The target was RNA polymerase subunit sigma-24 from Pseudoalteromonas.

Target sequence: MKQSYTALLVLAAQSGDKQAFNQLCELHYQASYRFAYKLCQSPQDAGDITQEVWSKVAKDIRSLLEPGAFKAWLFRAIYRRFIDVIRRQYKEQGIAEAPLVAAQPISLEQSLDMLSLIARLPWGERHTVYLFYLEELAISDIAVVLDIPQGTVKSRLHKARKRLSQWAQQ

Starting minibinder sequence: MEETLREYSKLKTKEERNAFLKKFVRGILDASGAGDSDAAIFDAFLRAIREHVRAAFDEAGNPELYNTAELGIKDLSDLIFAFARR

Structure prediction before any mutation:
């Protein structure tokens, strides 16, 4: 079970065990990069965010009070860094609104799969779906990652399922 | 996970692959205890596609596993679209 093993590795890494920290990275890096990529849709930005977050994790792991919360803590750090990157891009480009809460155009060839439909969801619903269905986070963990109430996570999932079902019917 | 994809990759026809995927989705649905409502079935499809999405992402450097995972995403998408339109 990944959560118990993760918690043991966190305790060891907090005690200075560098090999335990390396094992945490090997176990969790790909999922954190996958989440960053789904957020920003850019391999370069996702790589930069993930690398910066893992450097911060190495410095800050002693501050994690509950070792079992490591995955949610890591994904929250990814999400917060993504928001900072987006805010900086807005300032540099003079864009008045946050990017990409609207659905992007789907090419004819790409419109034939569910991933294309998920990408059309509003930003909050899309990120919630990625965390719940693709990364298997519990609703309570998603609430921590996105800094929203659990009730909001539940309503986002409900709305997202309705949109996806309606779009799949077309 | 990897074993499921290996079983899937050995199936030669779309009919065999669809039968495999429907059985997989049925297993998720039965384990959920949510019954057979349209909403529960749709949710089970969303959970089923996860395995293939993770494999497609994680195995991007392995063309055989990547292509198998992408085929699974397309096959599951076809099934959920057919279900939604019935």
């Amino acid at each position: 079970m990944k959560q118990s093993y993760t918690a043991l590795l966190v305790l060891a890494a907090q005690s200075g065990d560098k090999q335990a920290f390396n094992q945490l990275c090997e176990l969790h890096y790909q999922a954190s990069y996958r989440f960053a990529y789904k957020l920003c849709q850019s391999p370069q930005d996702a790589g930069d965010i993930t690398q910066e977050v893992w450097s911060k994790v190495a410095k800050d792991i002693r501050s994690l009070l509950e070792p079992g919360a490591f995955k949610a803590w890591l994904f929250r750090a990814i999400y917060r860094r993504f928001i900072d990157v987006i805010r900086r891009q807005y300032k540099e480009q003079g864009i008045a609104e946050a990017p990409l809460v609207a659905a992007q155009p789907i090419s004819l060839e790409q419109s034939l799969d569910m991933l294309s439909l998920i990408a059309r969801l509003p930003w909050g619903e899309r990120h919630t779906v990625y965390l719940f269905y693709l990364e298997e986070l519990a609703i309570s963990d998603i609430a921590v990652v996105l800094d929203i109430p659990q009730g909001t996570v539940k309503s986002r999932l409900h709305k997202a399922r309705k949109r996806l079902s309606q779009w799949a019917q077309q | 996970m990897e074993e499921t994809l290996r079983e899937y990759s050995k199936l030669k026809t779309k009919e065999e692959r669809n039968a495999f995927l429907k059985k997989f989705v049925r297993g998720i649905l039965d384990a959920s205890g949510a019954g057979d409502s349209d909403a529960a079935i749709f949710d089970a499809f969303l959970r089923a596609i996860r395995e293939h999405v993770r494999a497609a992402f994680d195995e991007a450097g392995n063309p055989e596993l990547y292509n198998t995972a992408e085929l699974g995403i397309k096959d599951l998408s076809d099934l959920i679209f057919a279900f939604a339109r019935r």

All structures and binding outcomes described here were predicted by a model rather than measured.

The first mutant, E51K, reversed the charge of a glutamate on binder helix 3 that had no steady contact with the target. Predicted binding was far weaker than for the starting design, and the swap was dropped. The model could not place the binder with confidence, so no contacts explained the loss.

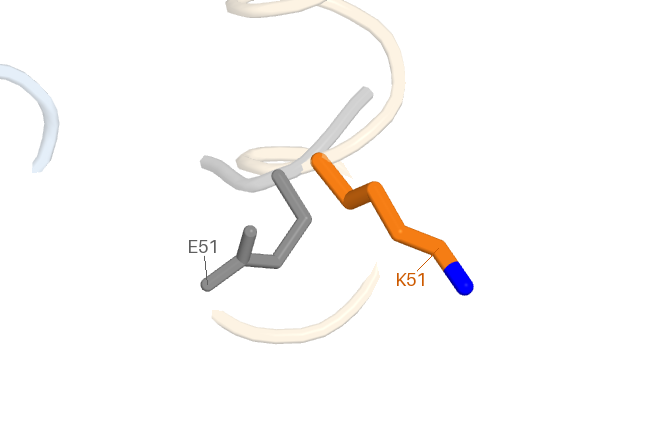
E51K, with no target residue near enough to draw; close-ups show the old side chain in gray, the new in orange and target residues in blue. Throughout, dashed lines are the polar contacts of just the one model drawn; the text counts only contacts that most of the models share.

R47Q replaced a helix 3 arginine that lay against target F132 and Y133. This mutant ranked far worse than the start. No reliable complex emerged, perhaps because glutamine was too short to cover those aromatic rings as arginine had.

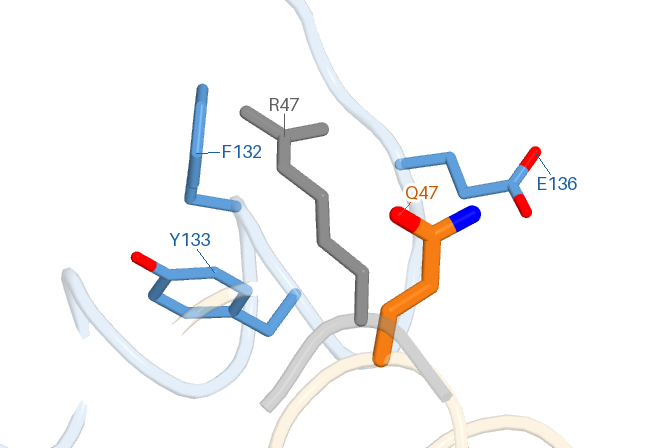
R47Q beside target F132, Y133 and E136.

On helix 4, I73V trimmed an isoleucine that touched target D113 and L115. The swap was computed to be highly unfavorable, and the binder's position became uncertain. Valine is just one methylene smaller, which suggested a close fit at this spot.

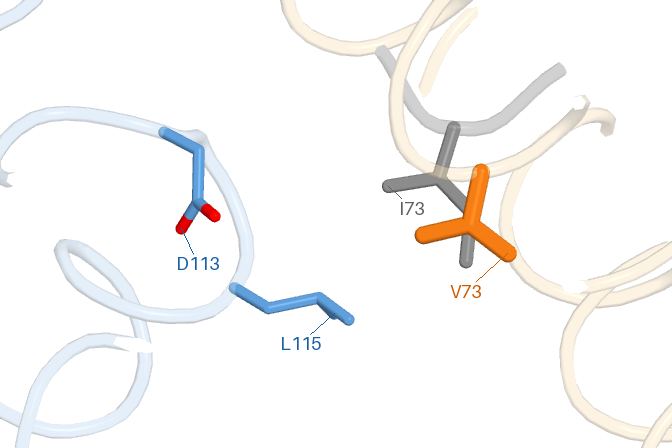
I73V with target D113 and L115.

F42Q/R54I changed helix 3, where F42 rested on target L164 and S165. Binder R54 formed a salt bridge with target E136 and a hydrogen bond to the L134 backbone, while lying near the target's positive R34 and K71. By the model, the mutant was far less likely to bind, and it found no dependable placement. Lost aromatic packing, lost polar bonds or both could have been responsible.

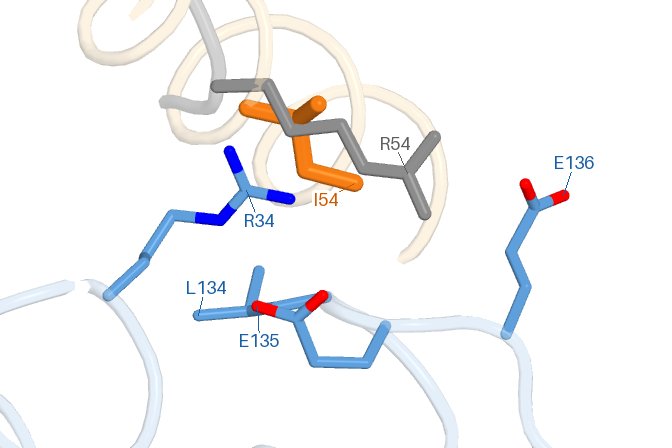
R54I laid onto the earlier design's pose, near target R34, L134 and E136.

I49Y put a tyrosine where a helix 3 isoleucine met target M114. The predicted effect was strongly negative. There was no trustworthy structure to inspect, but the large ring may have crowded the methionine and its neighbors.

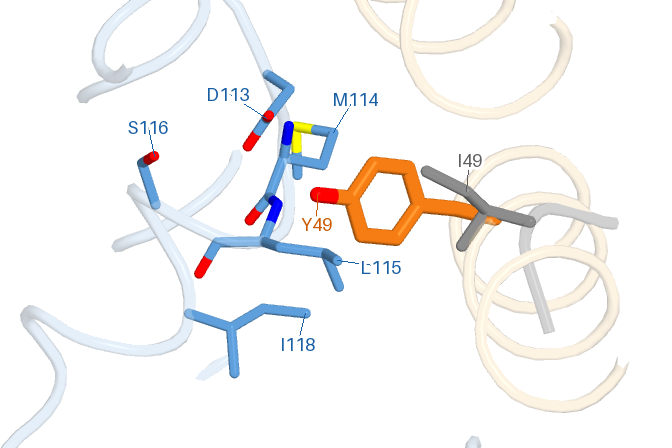
I49Y overlaid on the earlier pose, with target D113, M114, L115 and I118.

R50D exchanged a helix 3 arginine that lay along target Y133 and L134 and paired with E136. It ranked far below the start and gave no convincing complex. A plausible cause was repulsion between the new aspartate and the target's glutamate.

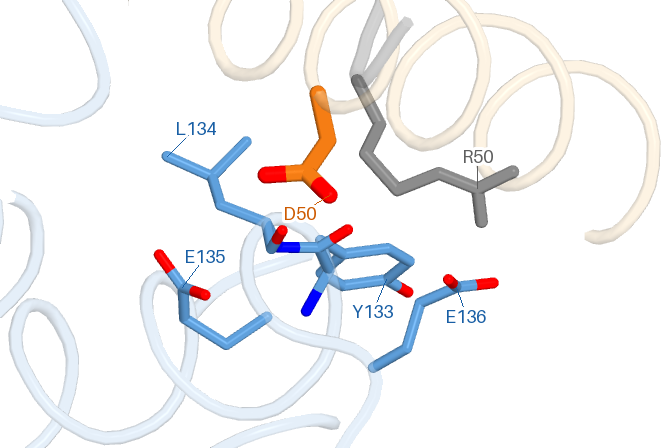
R50D placed on the earlier pose, beside target Y133, L134, E135 and E136.

D78L/I80V altered helix 4, where D78 had no lasting target contact and I80 touched target M114. Predicted binding fell steeply, and the model could not settle on a bound arrangement. The smaller valine may have loosened the packing, but its effect could not be separated from that of D78L.

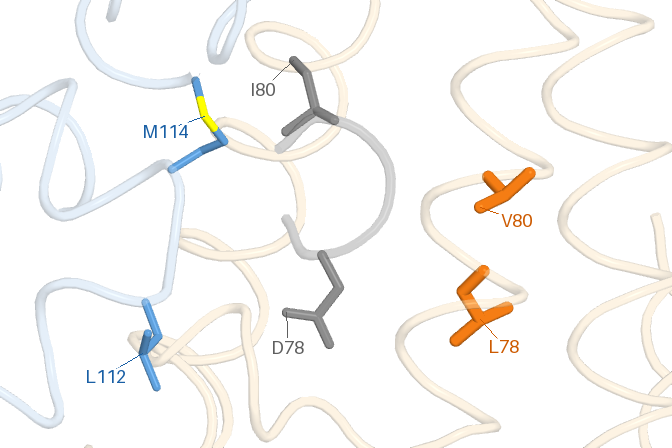
D78L/I80V superimposed on the earlier pose, with target L112 and M114.

F57L removed a helix 3 ring that sat against Q30, Y33, R34 and Y37 of a target helix. The mutant was much less likely to bind, by the model. Its docking was unresolved, though leucine probably could not match the broad, flat surface that phenylalanine offered the tyrosines.

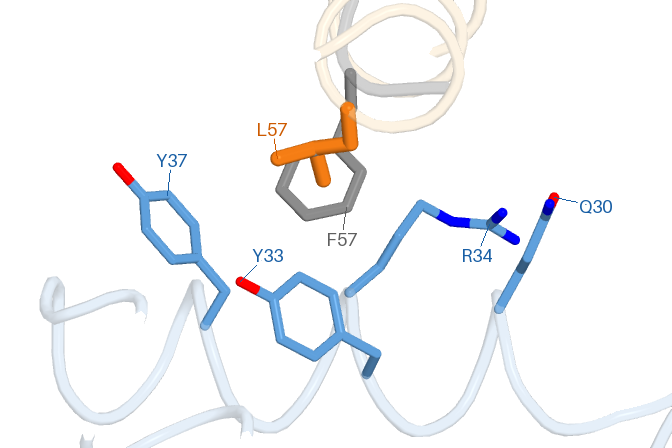
F57L facing target Q30, Y33, R34 and Y37.

F81Y added a hydroxyl to a helix 4 ring nestled among target L112, D113, M114, L117 and A168. It ranked worse, leaving the starting sequence as the best design so far. The tyrosine made a hydrogen bond to the target D113 backbone but no longer packed against M114. The bond apparently did not repay the loss of nonpolar contact.

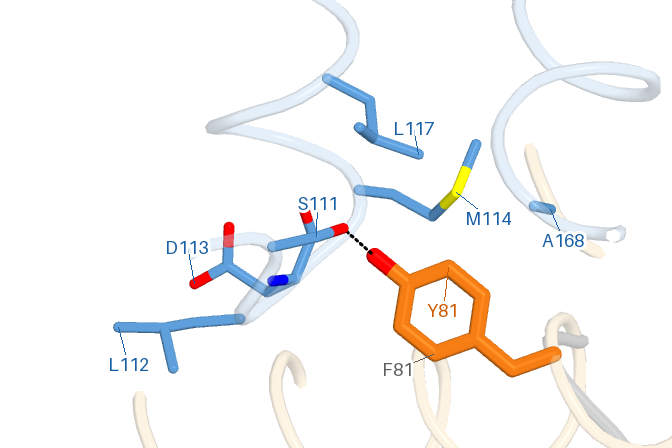
F81Y among target L112, D113, M114, L117 and A168.

H52F replaced a helix 3 histidine that made no consistent contact with the target. The predicted effect was positive, and this mutant became the best design so far. F52 did not engage the target either. Elsewhere, binder F57 traded packing against target Q30 for a hydrogen bond from its own backbone, while binder R47 lost contact with target Y133 and binder D58 lost its salt bridge to target R34. These shifts did not readily explain the gain, and phenylalanine may instead have steadied the binder's own fold.

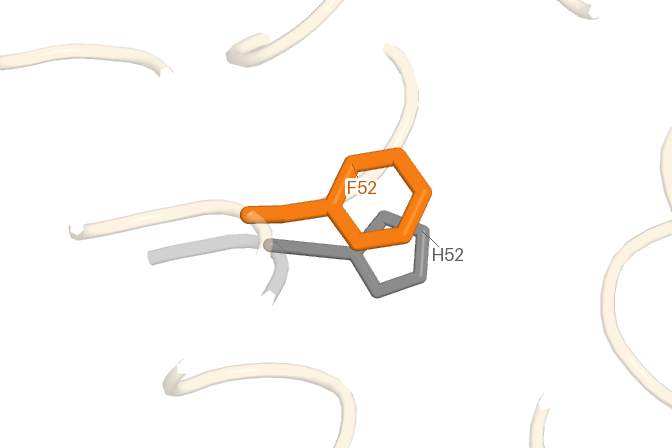
H52F, with no target residue close enough to be shown.

With F52 in place, I49V/A84L shortened the side chain against target M114 and enlarged a helix 4 alanine against target A168 and Q169. The pair was computed to be very unfavorable, and no clear binding mode remained. A gap at position 49 or crowding at 84 could each have accounted for this.

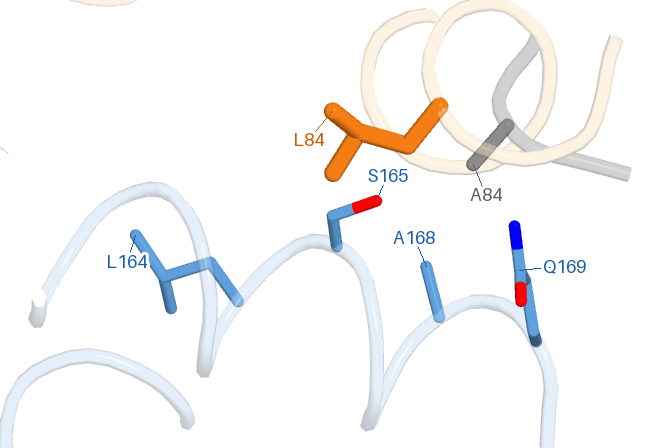
A84L near target L164, S165, A168 and Q169.

V53D introduced a charge in place of a helix 3 valine that touched target L115. Predicted binding was far stronger, and the swap was carried forward with H52F. D53 formed a salt bridge with target K38. Binder I73 also picked up contact with target D113, while binder R54 lost its packing against target E136. The likely lesson was that a seemingly hydrophobic site had a lysine within reach, whose charge valine could not use.

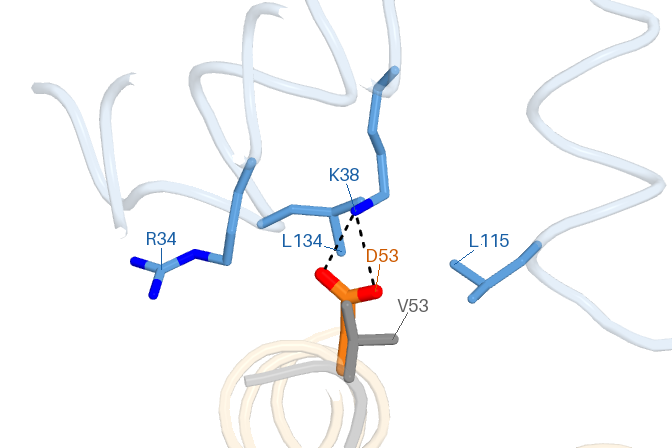
V53D with target R34, K38, L115 and L134.

R50K revisited the arginine that contacted target Y133, L134 and E136. The mutant ranked about level with the best design so far and was not kept. Lysine preserved the salt bridge to E136 but lost contact with Y133, suggesting that arginine's particular shape was dispensable.

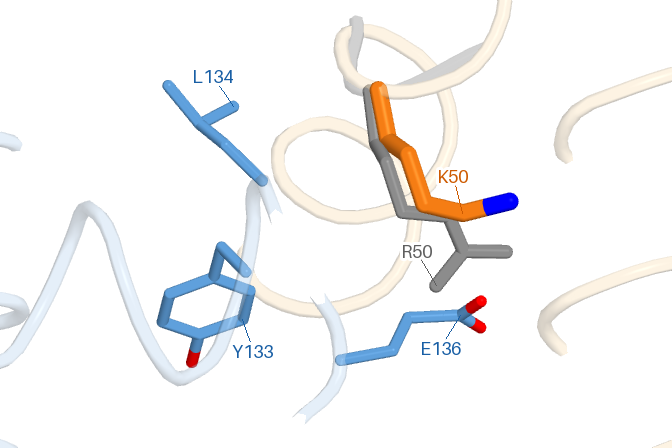
R50K next to target Y133, L134 and E136.

R50S/E51K replaced that same arginine, the partner of target E136, along with the neighboring glutamate, which had no steady partner on the target. By the model, this mutant was more likely to bind, and both swaps joined H52F/V53D. S50 touched only target Y133, and K51 took over the salt bridge to E136. Binder D53 gained packing against target L115 and L134, and binder F42 against target R161.

E51K alone had ranked far worse in the starting design. Lysine may have been useful only once the adjacent arginine was gone, but F52 and D53 were also new since then, so the cause was not isolated.

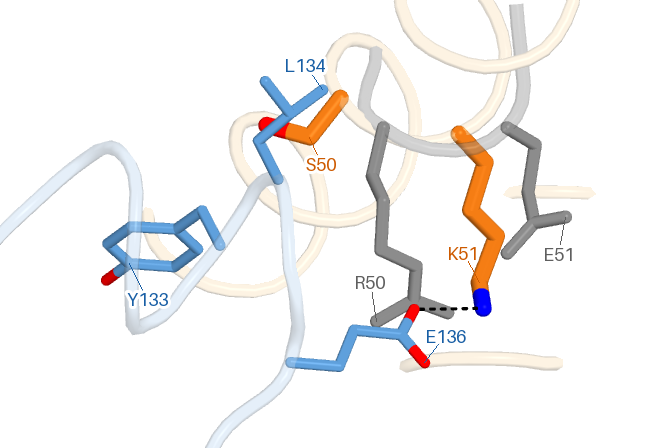
R50S/E51K alongside target Y133, L134 and E136.

D43E/S77R involved both helices. Binder D43 formed a hydrogen bond with target Y133 and a salt bridge with R161, while binder S77 touched target D113 and hydrogen-bonded to the M114 backbone. The predicted effect was large and negative. E43 kept the aspartate's partners, but the binder shifted, with R77 reaching target Q169 and Q170 and binder I73 and I80 leaving target L115 and M114. This pointed toward arginine's bulk as the problem, although neither swap was tested alone.

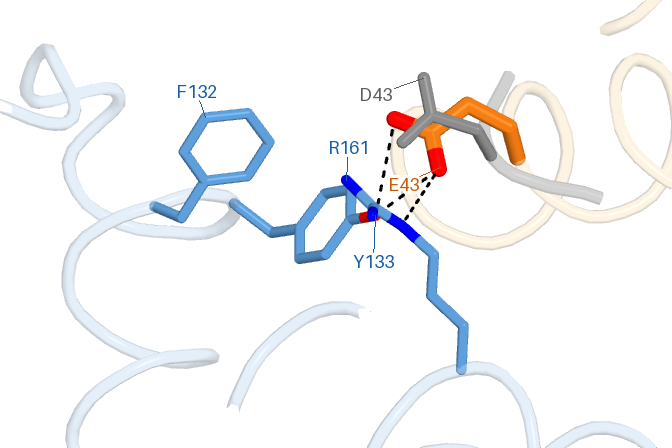
D43E with target F132, Y133 and R161.

D58L replaced a helix 3 aspartate that, in the best design so far, hydrogen-bonded to target Q30 and paired with R34. Predicted binding was essentially unchanged, and D58 stayed. Leucine leaned on target Q30, and binder R54 gained contacts with target Y133, L134 and E136, which may have offset the lost polar bonds.

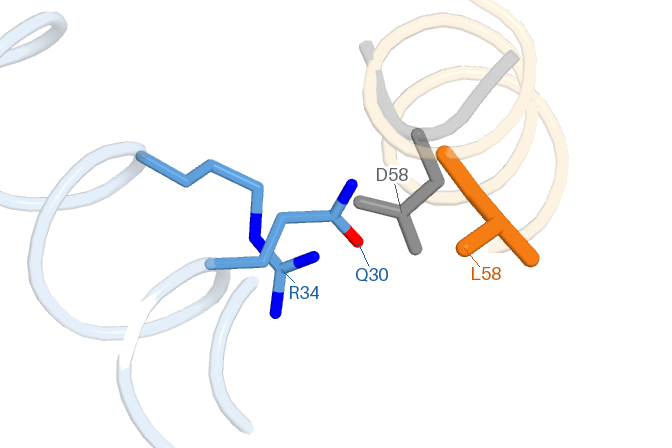
D58L beside target Q30 and R34.

S50A removed the hydroxyl from the binder serine lying against target Y133. The swap was computed to be roughly neutral, so serine was retained. Alanine touched the same tyrosine, implying that the hydroxyl contributed little.

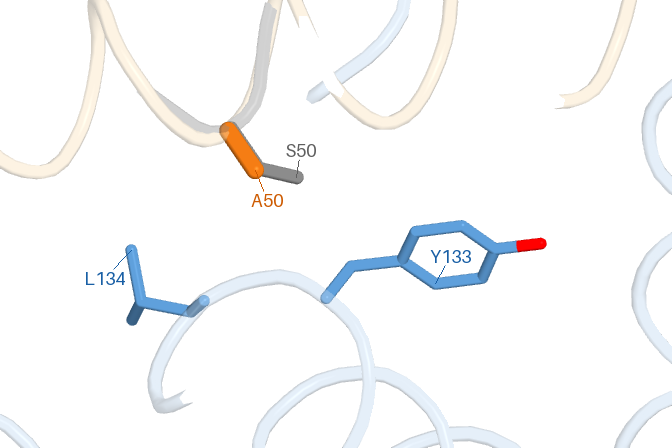
S50A near target Y133 and L134.

S77F put a ring in place of the helix 4 serine that contacted target D113 and the M114 backbone. It ranked far worse, and the model gave no credible placement. As with arginine here, a large side chain probably did not fit, and phenylalanine's ring could not supply serine's hydrogen bond.

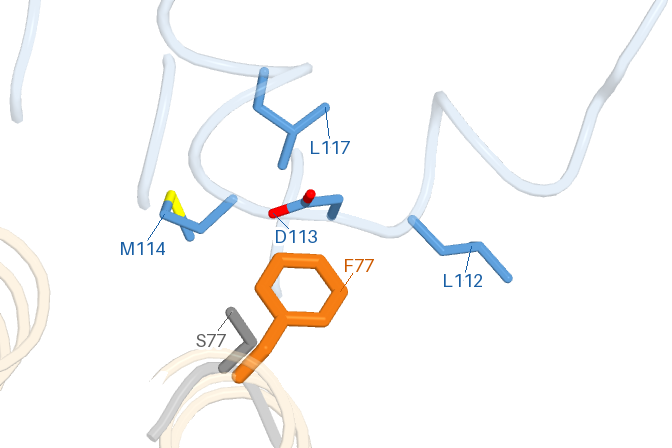
S77F with target L112, D113, M114 and L117.

The best design overall was R50S/E51K/H52F/V53D, which ranked far better than the start and had a confidently predicted interface.

Final sequence: MEETLREYSKLKTKEERNAFLKKFVRGILDASGAGDSDAAIFDAFLRAISKFDRAAFDEAGNPELYNTAELGIKDLSDLIFAFARR

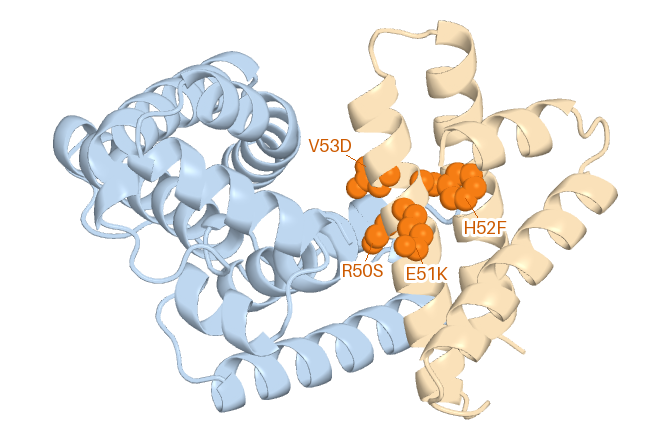
The final complex, with the target in pale blue, the binder in pale orange and side chains that differ from the start as orange spheres.

The predictions favored a binder whose helices 3 and 4 fitted closely around target M114 and L115, using isoleucines at 49, 73 and 80, phenylalanine at 81 and a small hydrogen-bonding serine at 77. They also favored an aromatic ring at 57 against target Y33 and Y37, and a long arginine at 47 over target F132 and Y133. Binder F42, D43, R54, I80 and A84 belonged to the interface too, but were changed only in pairs, so their individual needs remained uncertain.

Around this packing, the model preferred complementary charges, above all an aspartate at binder position 53 for target K38. Target E136 was best served by a lysine at 51 alongside serine or alanine at 50. Phenylalanine at 52 helped without steady target contact, and position 58 accepted either aspartate or leucine. The changes to avoid, by these predictions, were an acid at 50, bulky side chains at 49 or 77, a ring hydroxyl at 81, and smaller side chains at 47, 57 or 73.